# Exploring a nanobody interface, swap by swap

The target is the galactitol-specific phosphotransferase enzyme IIB component from Tissierellales.

Target sequence: MKAKKQVVILVACGSGIATSTLAADAIKDICDEIGIDAVIKKSNMSEILTKAQDVDVVFTTNKYSETLPVPSLSVTSLITGIGEDEIRKKCKELLSKIAENV

Starting nanobody, numbered sequentially along its chain: QVQLVESGGGLVQAGGSLRLSCAASGFTDDIYRMHWYRQAPGKEREWVAAILVKIDFTHYADSVKGRFTISRDNAKNTVYLQMNSLKPEDTAVYYCNVETRRPGTEFESYWGQGTQVTVSS

Predicted starting complex, target first:
């Protein structure tokens, strides 16, 4: 059986750990829904540039995410619930594309 | 032994163009992502552009979006940076960075020696 490559996901939050946990759980649910094998890491914003180099994709809870050297998407809508259907669609599209590359 | 060799740097007037190349050799793992970074004197190294090799997904820093294009020639393991509409603030040493992806969750990262780009006003 071939060794599998997992999608390595960083979820970064500019506020407390509860927000990053909520976002990470939502991303996990999306991965399960579309059948992606993923490892999800959490971080604060001060660590994001260092940790981004070791992941496939970054999700942030900030509206205007930093310019990062890997694909990224702001998912504040997963926390607020406002526009959740649209952001979930965007997450699925991005994750599917990343999984093809892995 | 892994080697990354940048070329194509030089002196150009503002508004001009340059094409940087990074030739990659000696890799035993599949190349996963390729980047360009740059570092101006007295400043921190900053990310410029990235390409995900299998699907040609490209991504750019805001400061270069619309002016720079990253591309690759998979047959030669070479990545390019086409730099158009150059500005004096683009003056820097440009570095090639290559990442490999191993089974599981592992990444390895390799850096070139850099090539100087100087844009005169």
């Amino acid at each position: 059986m071939k060794a599998k490559k997992q999608v390595v996901i960083l979820v970064a939050c500019g506020s407390g750990i509860a927000t990053s946990t909520l976002a990470a759980d939502a991303i996990k649910d999306i991965c399960d829904e579309i059948g992606i094998d993923a490892v999800i890491k959490k971080s604060n914003m001060s660590e994001i540039l260092t940790k981004a180099q070791d992941v496939d994709v970054v999700f942030t809870t900030n509206k205007y995410s930093e310019t990062l050297p890997v694909p990224s998407l702001s998912v504040t809508s997963l926390i607020t619930g406002i526009g959740e259907d649209e952001i979930r669609k965007k997450c699925k599209e991005l994750l599917s594309k990343i999984a093809e590359n892995v | 032994q892994v080697q990354l060799v940048e070329s194509g740097g030089g002196l150009v007037q503002a508004g001009g163009s340059l094409r940087l190349s990074c030739a990659a050799s000696g890799f035993t793992d599949d190349i996963y992502r390729m980047h360009w970074y740059r570092q101006a004197p007295g400043k921190e190294r900053e990310w410029v552009a990235a390409i995900l090799v299998k699907i040609d997904f490209t991504h750019y820093a805001d400061s270069v979006k619309g002016r720079f294009t990253i591309s690759r020639d998979n047959a030669k393991n070479t990545v390019y940076l086409q730099m158009n509409s150059l500005k004096p603030e683009d003056t820097a040493v440009y570095y090639c960075n290559v990442e490999t992806r191993r089974p599981g969750t592992e990444f390895e990262s390799y850096w070139g020696q850099g090539t100087q780009v100087t844009v005169s006003s």

All structures and binding outcomes here come from computation, and none has been measured.

## Trial 1. What do I55L and F107I do?

The starting nanobody is our first template. Its Ile55, in CDR2, rests against target Lys97 and Asn101, while Phe107, in CDR3, covers target Val8, Asp54, Val55 and Asp56.

Prediction: The swaps are damaging, so the template stays. No reliable bound arrangement emerges. Both positions remain hydrophobic, which suggests that shape matters.

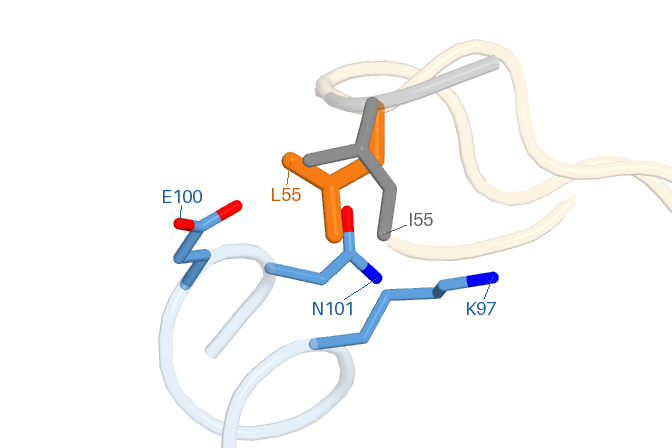
I55L overlaid on the template's pose near target Lys97 and Asn101, with the old side chain gray, the new one orange and target residues blue. Here and below, any dashes link polar atoms that lie close in one sampled model; some don't hold up in repeat predictions, and the text doesn't count them.

## Trial 2. How do R101K and F107M fare?

Arg101 in CDR3 hydrogen-bonds to the target's Gln6 backbone and forms a salt bridge with its Asp56, which binder Phe107 also touches.

Prediction: The variant binds more weakly and is dropped. Its placement is uncertain. Lysine keeps the charge, so the missing piece may be arginine's branched tip, the aromatic ring, or both.

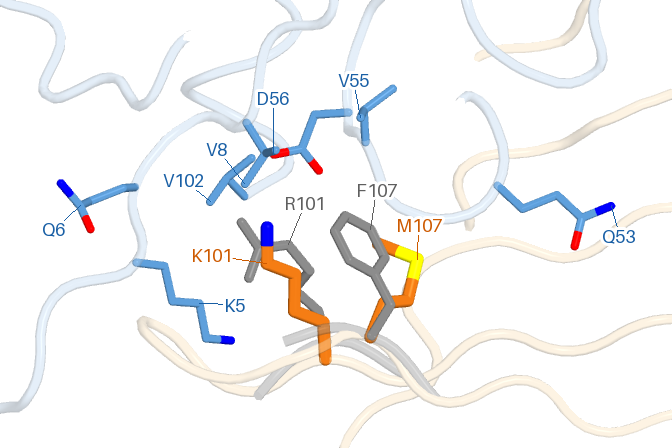
R101K and F107M overlaid on the template's pose near target Gln6, Val8 and Asp56.

## Trial 3. What about Y32F and L52N?

Tyr32 in CDR1 hydrogen-bonds to target Asp56 and touches Asn101. Leu52 in CDR2 lies against target Pro71 and Asn101.

Prediction: This pair is damaging and is not kept. The model cannot place it reliably, but losing a hydroxyl or making a hydrophobic contact polar could be responsible.

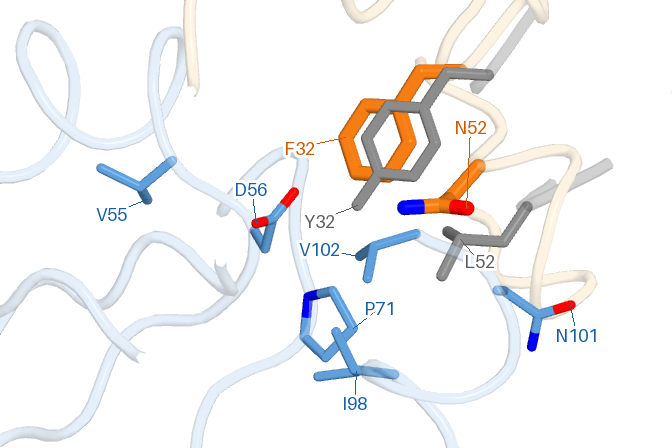
Y32F and L52N beside target Asp56, Pro71 and Asn101.

## Trial 4. What follows from F57E and F107M?

Phe57 in CDR2 touches target Pro71, and binder Phe107 covers the target patch around Val8.

Prediction: Binding is weaker, and the template stands. No clear complex forms, perhaps because two packing rings give way to flexible chains, one of them charged.

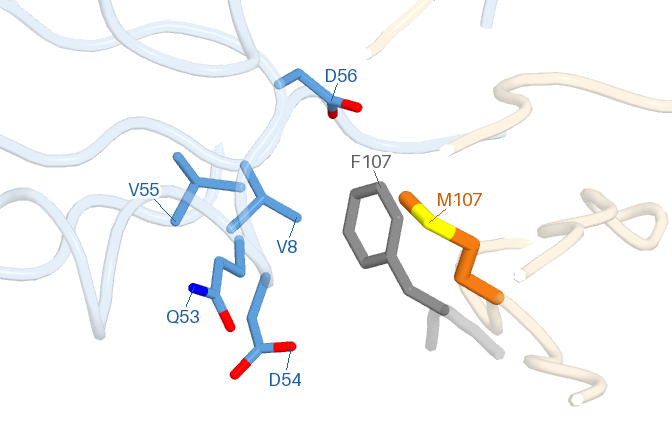
F107M beside target Val8, Asp54 and Asp56.

## Trial 5. What changes with Y32I and F107Y?

Binder Tyr32 and Phe107 both meet target Asp56, the first through a hydrogen bond and the second through packing.

Prediction: The swaps are advantageous and enter the template. Tyr107 lies along target Asp54 to Asp56 and hydrogen-bonds to Asp56, while Ile32's backbone bonds to target Asn101. Contacts with target Ala3, Lys4 and Pro71 drop away elsewhere. Combining packing and a hydrogen bond in one ring may help, though neither swap is tested alone.

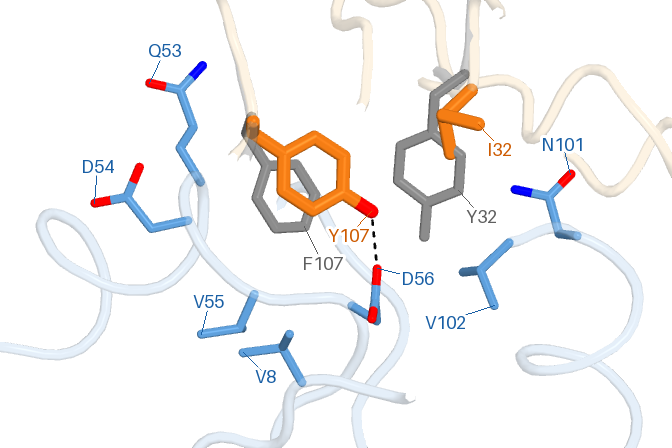
F107Y and Y32I beside target Asp54, Asp56 and Asn101.

## Trial 6. What do K54Y and Y107K do?

Lys54 in CDR2 touches target Asn101 and makes a backbone hydrogen bond to it. Binder Tyr107 bonds to target Asp56.

Prediction: The variant binds far more weakly and is discarded. It has no dependable pose to explain why, although lysine might have seemed a natural partner for the target's aspartates.

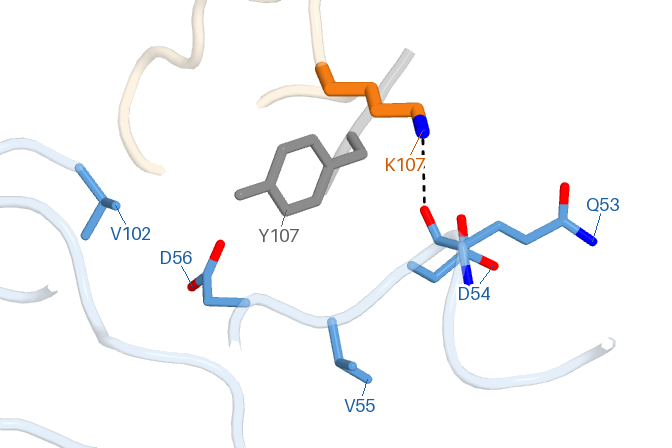
Y107K beside target Asp54, Val55 and Asp56.

## Trial 7. How do E99K and Y107S fare?

Glu99 in CDR3 only grazes target Gln53, whereas binder Tyr107 sits against target Asp54 to Asp56.

Prediction: This design binds more tightly and becomes the template. Lys99 bonds to the target's Gln53 backbone and forms a salt bridge with its Asp54, which Ser107 hardly reaches. Binder Arg33 gains a salt bridge to target Asp56. Better charge matching along this acidic stretch plausibly outweighs the lost ring.

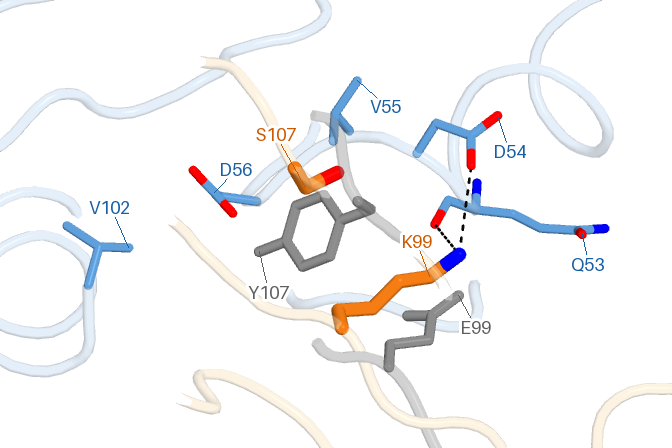
Y107S and E99K beside target Gln53, Asp54 and Asp56.

## Trial 8. What about R33E and E106W?

Arg33 in CDR1 pairs with target Asp56, bonds to the Val55 backbone and touches Val70. Glu106 in CDR3 pairs with target Lys41 and touches Val8.

Prediction: The swaps are tolerated, with binding about unchanged, so the template stays. Glu33 sits near the like charge of target Asp56, and Trp106 finds no steady partner. New contacts from binder Gly104 and Thr105 to target Gln6 and Val8 may compensate.

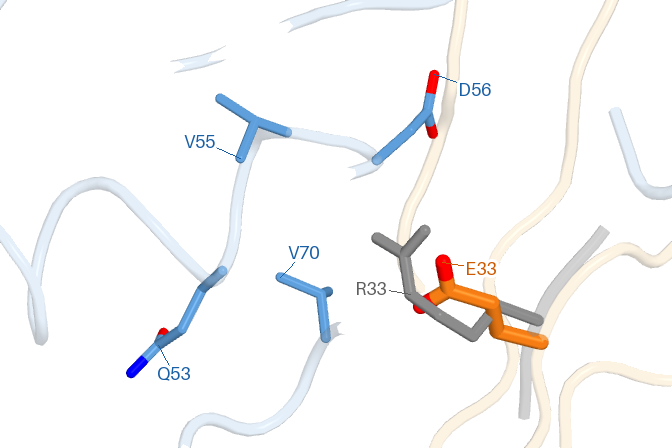
R33E beside target Val55, Asp56 and Val70.

## Trial 9. What follows from I55T and R101S?

Binder Ile55 leans on Lys97 and Asn101 in a target helix. Binder Arg101 links target Gln6 and Asp56.

Prediction: The pair is severely damaging and is set aside. The binding geometry is unresolved, but smaller polar side chains probably sacrifice packing and reach.

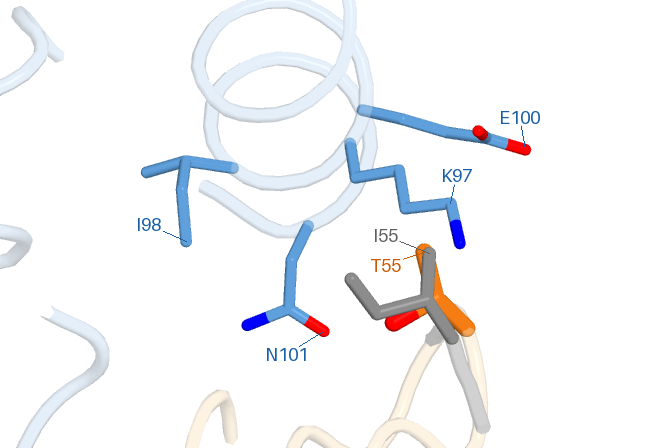
I55T beside target Lys97, Glu100 and Asn101.

## Trial 10. What changes with R33Y and L52W?

Binder Arg33 holds its salt bridge to target Asp56, while binder Leu52 now touches only target Asn101.

Prediction: The swaps are advantageous, and both are carried forward. Tyr33 hydrogen-bonds to target Asp56, and Trp52 spreads across target Pro71, Lys97, Ile98 and Asn101. The broad indole may fill the space between loop and helix, offsetting lost contacts to target Thr67, though the credit cannot be divided between the swaps.

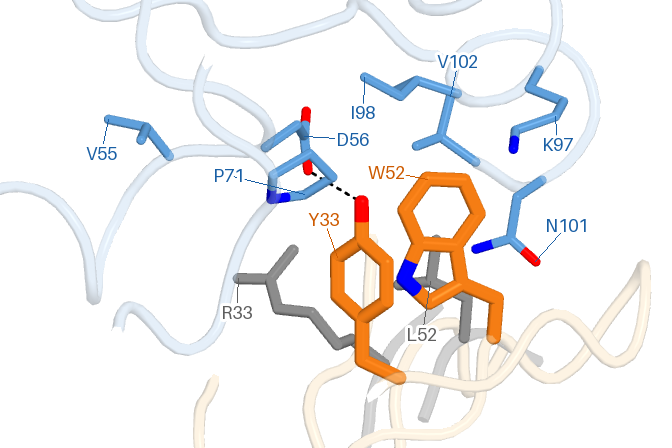
R33Y and L52W beside target Asp56, Pro71, Ile98 and Asn101.

## Trial 11. What do T105K and S107Y do?

In CDR3, Thr105 rests on the target's strand residues Gln6, Val8 and Val39. Binder Ser107 has no lasting contact.

Prediction: Binding is tighter, making this the template. Lys105 has no steady partner, but Tyr107 covers target Val8, Asp54 and Asp56 and hydrogen-bonds to Asp56. Binder Tyr37 gains a bond to target Gln53, and binder Lys99 regains its bridge to Asp54. The restored ring is a likely contributor.

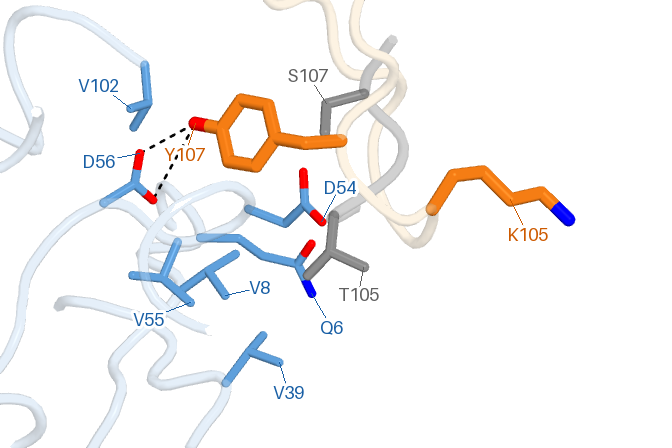
S107Y and T105K beside target Val8, Val39, Asp54 and Asp56.

## Trial 12. How do Y33E and F57A fare?

Binder Tyr33 hydrogen-bonds to target Asp56, and binder Phe57 now lies against target Lys97.

Prediction: The variant binds much more weakly and is dropped, with no trustworthy pose. Charge repulsion may contribute, but Glu33 is tolerated in trial 8, so the changed surroundings or the loss of Phe57 could matter too.

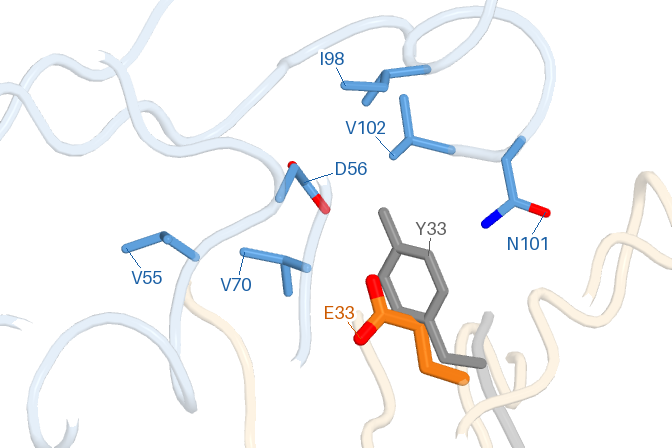
Y33E beside target Val55, Asp56 and Val70.

## Trial 13. What about Y33L and Y107F?

Both binder tyrosines hydrogen-bond to target Asp56.

Prediction: The swaps are strongly damaging, and the template holds. The new contacts are uncertain, but neither replacement side chain can donate a hydrogen bond, which may leave the target's carboxylate covered and short of partners.

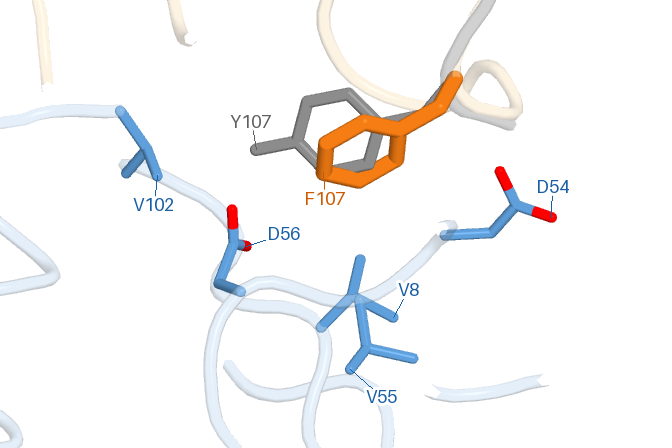
Y107F beside target Val8, Asp54 and Asp56.

## Trial 14. What follows from Y33M and K99N?

Binder Tyr33 bonds to target Asp56, while binder Lys99 engages target Gln53 and Asp54.

Prediction: Binding is far weaker, so neither swap stays. No convincing complex appears. Removing a hydroxyl and a positive charge probably loosens the hold on both aspartates.

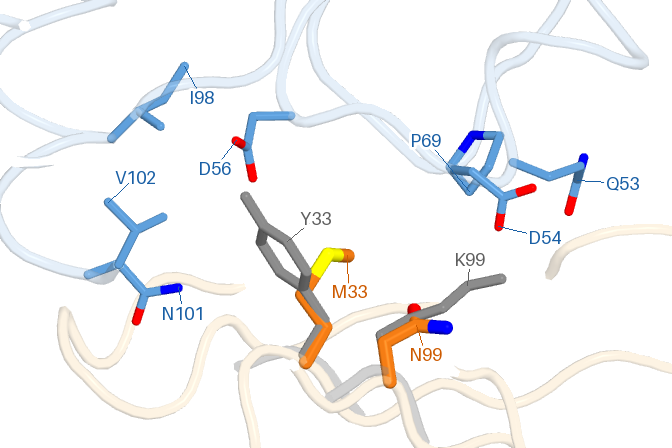
Y33M and K99N overlaid on the template's pose near target Gln53, Asp54 and Asp56.

## Trial 15. What changes with K54T and R101S?

Binder Lys54 bonds to target Asn101 and Val102 but sits near the like-charged Lys5. Binder Arg101 bonds to target Gln6 and touches Val8.

Prediction: The pair is highly damaging and is discarded. Thr54 still bonds to target Asn101, while Ser101 merely brushes target Lys5. Binder Tyr37, Val53 and Lys99 each lose a polar contact, suggesting that the shorter side chains unsettle the wider interface.

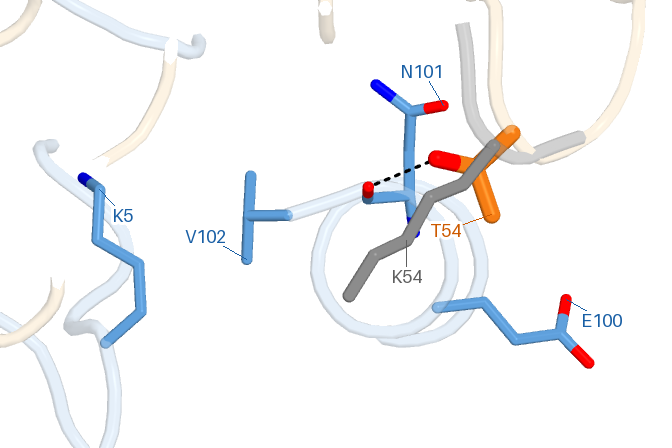
K54T beside target Lys5, Asn101 and Val102.

## Trial 16. What do I32Y and W52I do?

Binder Ile32 touches target Val102 and makes a backbone bond to Asn101. Binder Trp52 spans target Pro71 and the neighboring helix.

Prediction: This variant binds far more weakly, leaving the template unchanged. It cannot be positioned with confidence. Isoleucine may underfill the tryptophan's space, and Tyr32 may no longer fit.

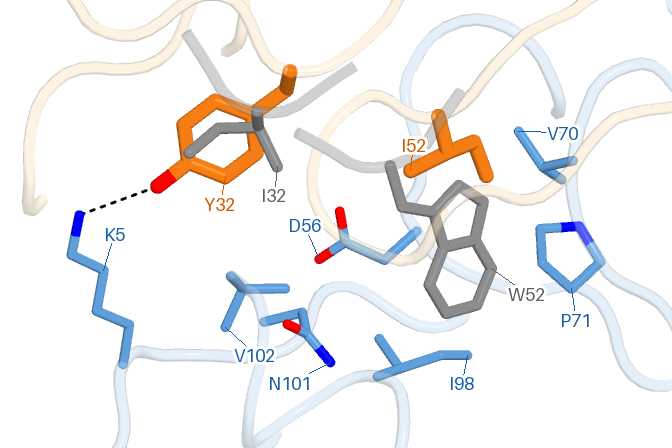
W52I and I32Y beside target Pro71, Asn101 and Val102.

## Trial 17. How do W52I and K99E fare?

Binder Trp52 contacts target Pro71, Lys97, Ile98 and Asn101, and binder Lys99 pairs with target Asp54.

Prediction: The swaps are severely damaging and are not adopted. With no settled pose, a reasonable guess is that reduced packing combines with repulsion from target Asp54.

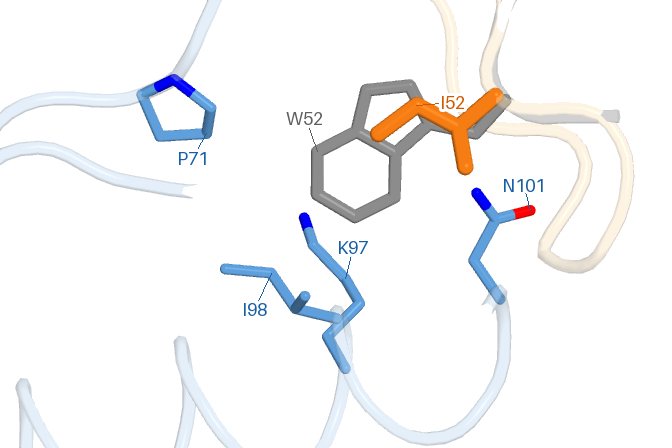
W52I overlaid on the template's pose near target Pro71, Lys97 and Ile98.

## Trial 18. What about W52I and E106Y?

Binder Trp52 lies against the target helix, while binder Glu106 forms a salt bridge with target Lys41.

Prediction: Binding is much weaker, with no reliable placement, and the template stays. Every W52I variant fares badly, while losing Glu106 is tolerated in trial 8. That points toward the tryptophan without isolating it.

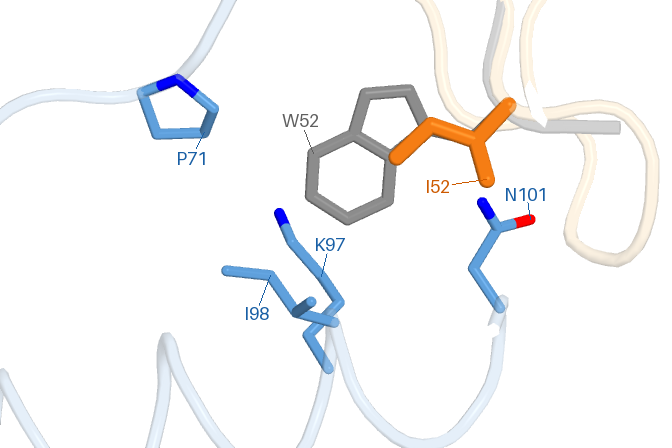
W52I overlaid on the template's pose near target Pro71, Ile98 and Asn101.

## Trial 19. What follows from Y33F and Y107V?

Binder Tyr33 and Tyr107 share target Asp56 as a hydrogen-bond partner, and Tyr107 also covers target Val8 and Asp54.

Prediction: The pair is very damaging and is dropped. The geometry is unresolved, but as in trial 13, losing both hydroxyls is a plausible cause.

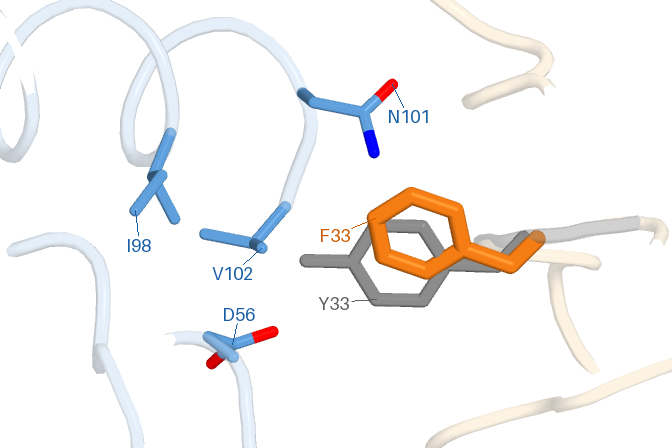
Y33F overlaid on the template's pose near target Asp56, Ile98 and Asn101.

## The final design and what the target wants

The best design comes from trial 11 and is predicted to bind far more tightly than the start, with a confidently modelled interface. It carries Y32I, R33Y, L52W, E99K, T105K and F107Y.

Final sequence: QVQLVESGGGLVQAGGSLRLSCAASGFTDDIIYMHWYRQAPGKEREWVAAIWVKIDFTHYADSVKGRFTISRDNAKNTVYLQMNSLKPEDTAVYYCNVKTRRPGKEYESYWGQGTQVTVSS

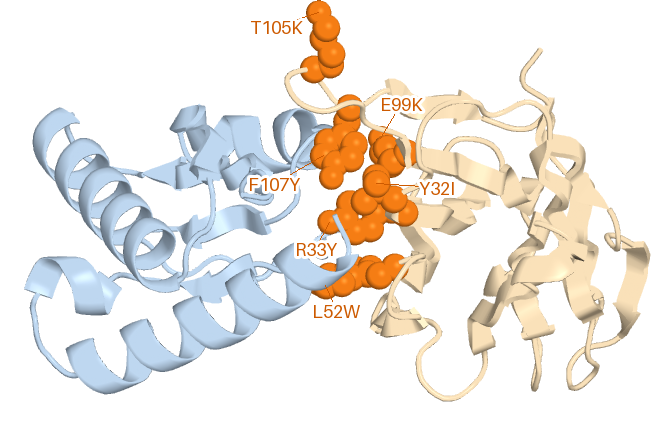
The whole final complex, with the target pale blue, the binder pale orange and side chains that differ from the start as orange spheres.

The predictions favor hydrogen-bond donors and a well-placed positive charge along the target's acidic stretch: binder Tyr33 and Tyr107 for Asp56, and binder Lys99 for Asp54. Between target Pro71 and the helix bearing Asn101, they favor a broad aromatic at binder position 52, supported by hydrophobic Ile55 and Phe57. Binder Arg101 supplies the reach to target Gln6 and Val8.

They disfavor removing both tyrosine hydroxyls, shrinking Trp52 or Arg101, and neutralizing or reversing the charge of Lys99. Because every trial pairs two swaps, these preferences are inferences, and each can depend on its neighbors.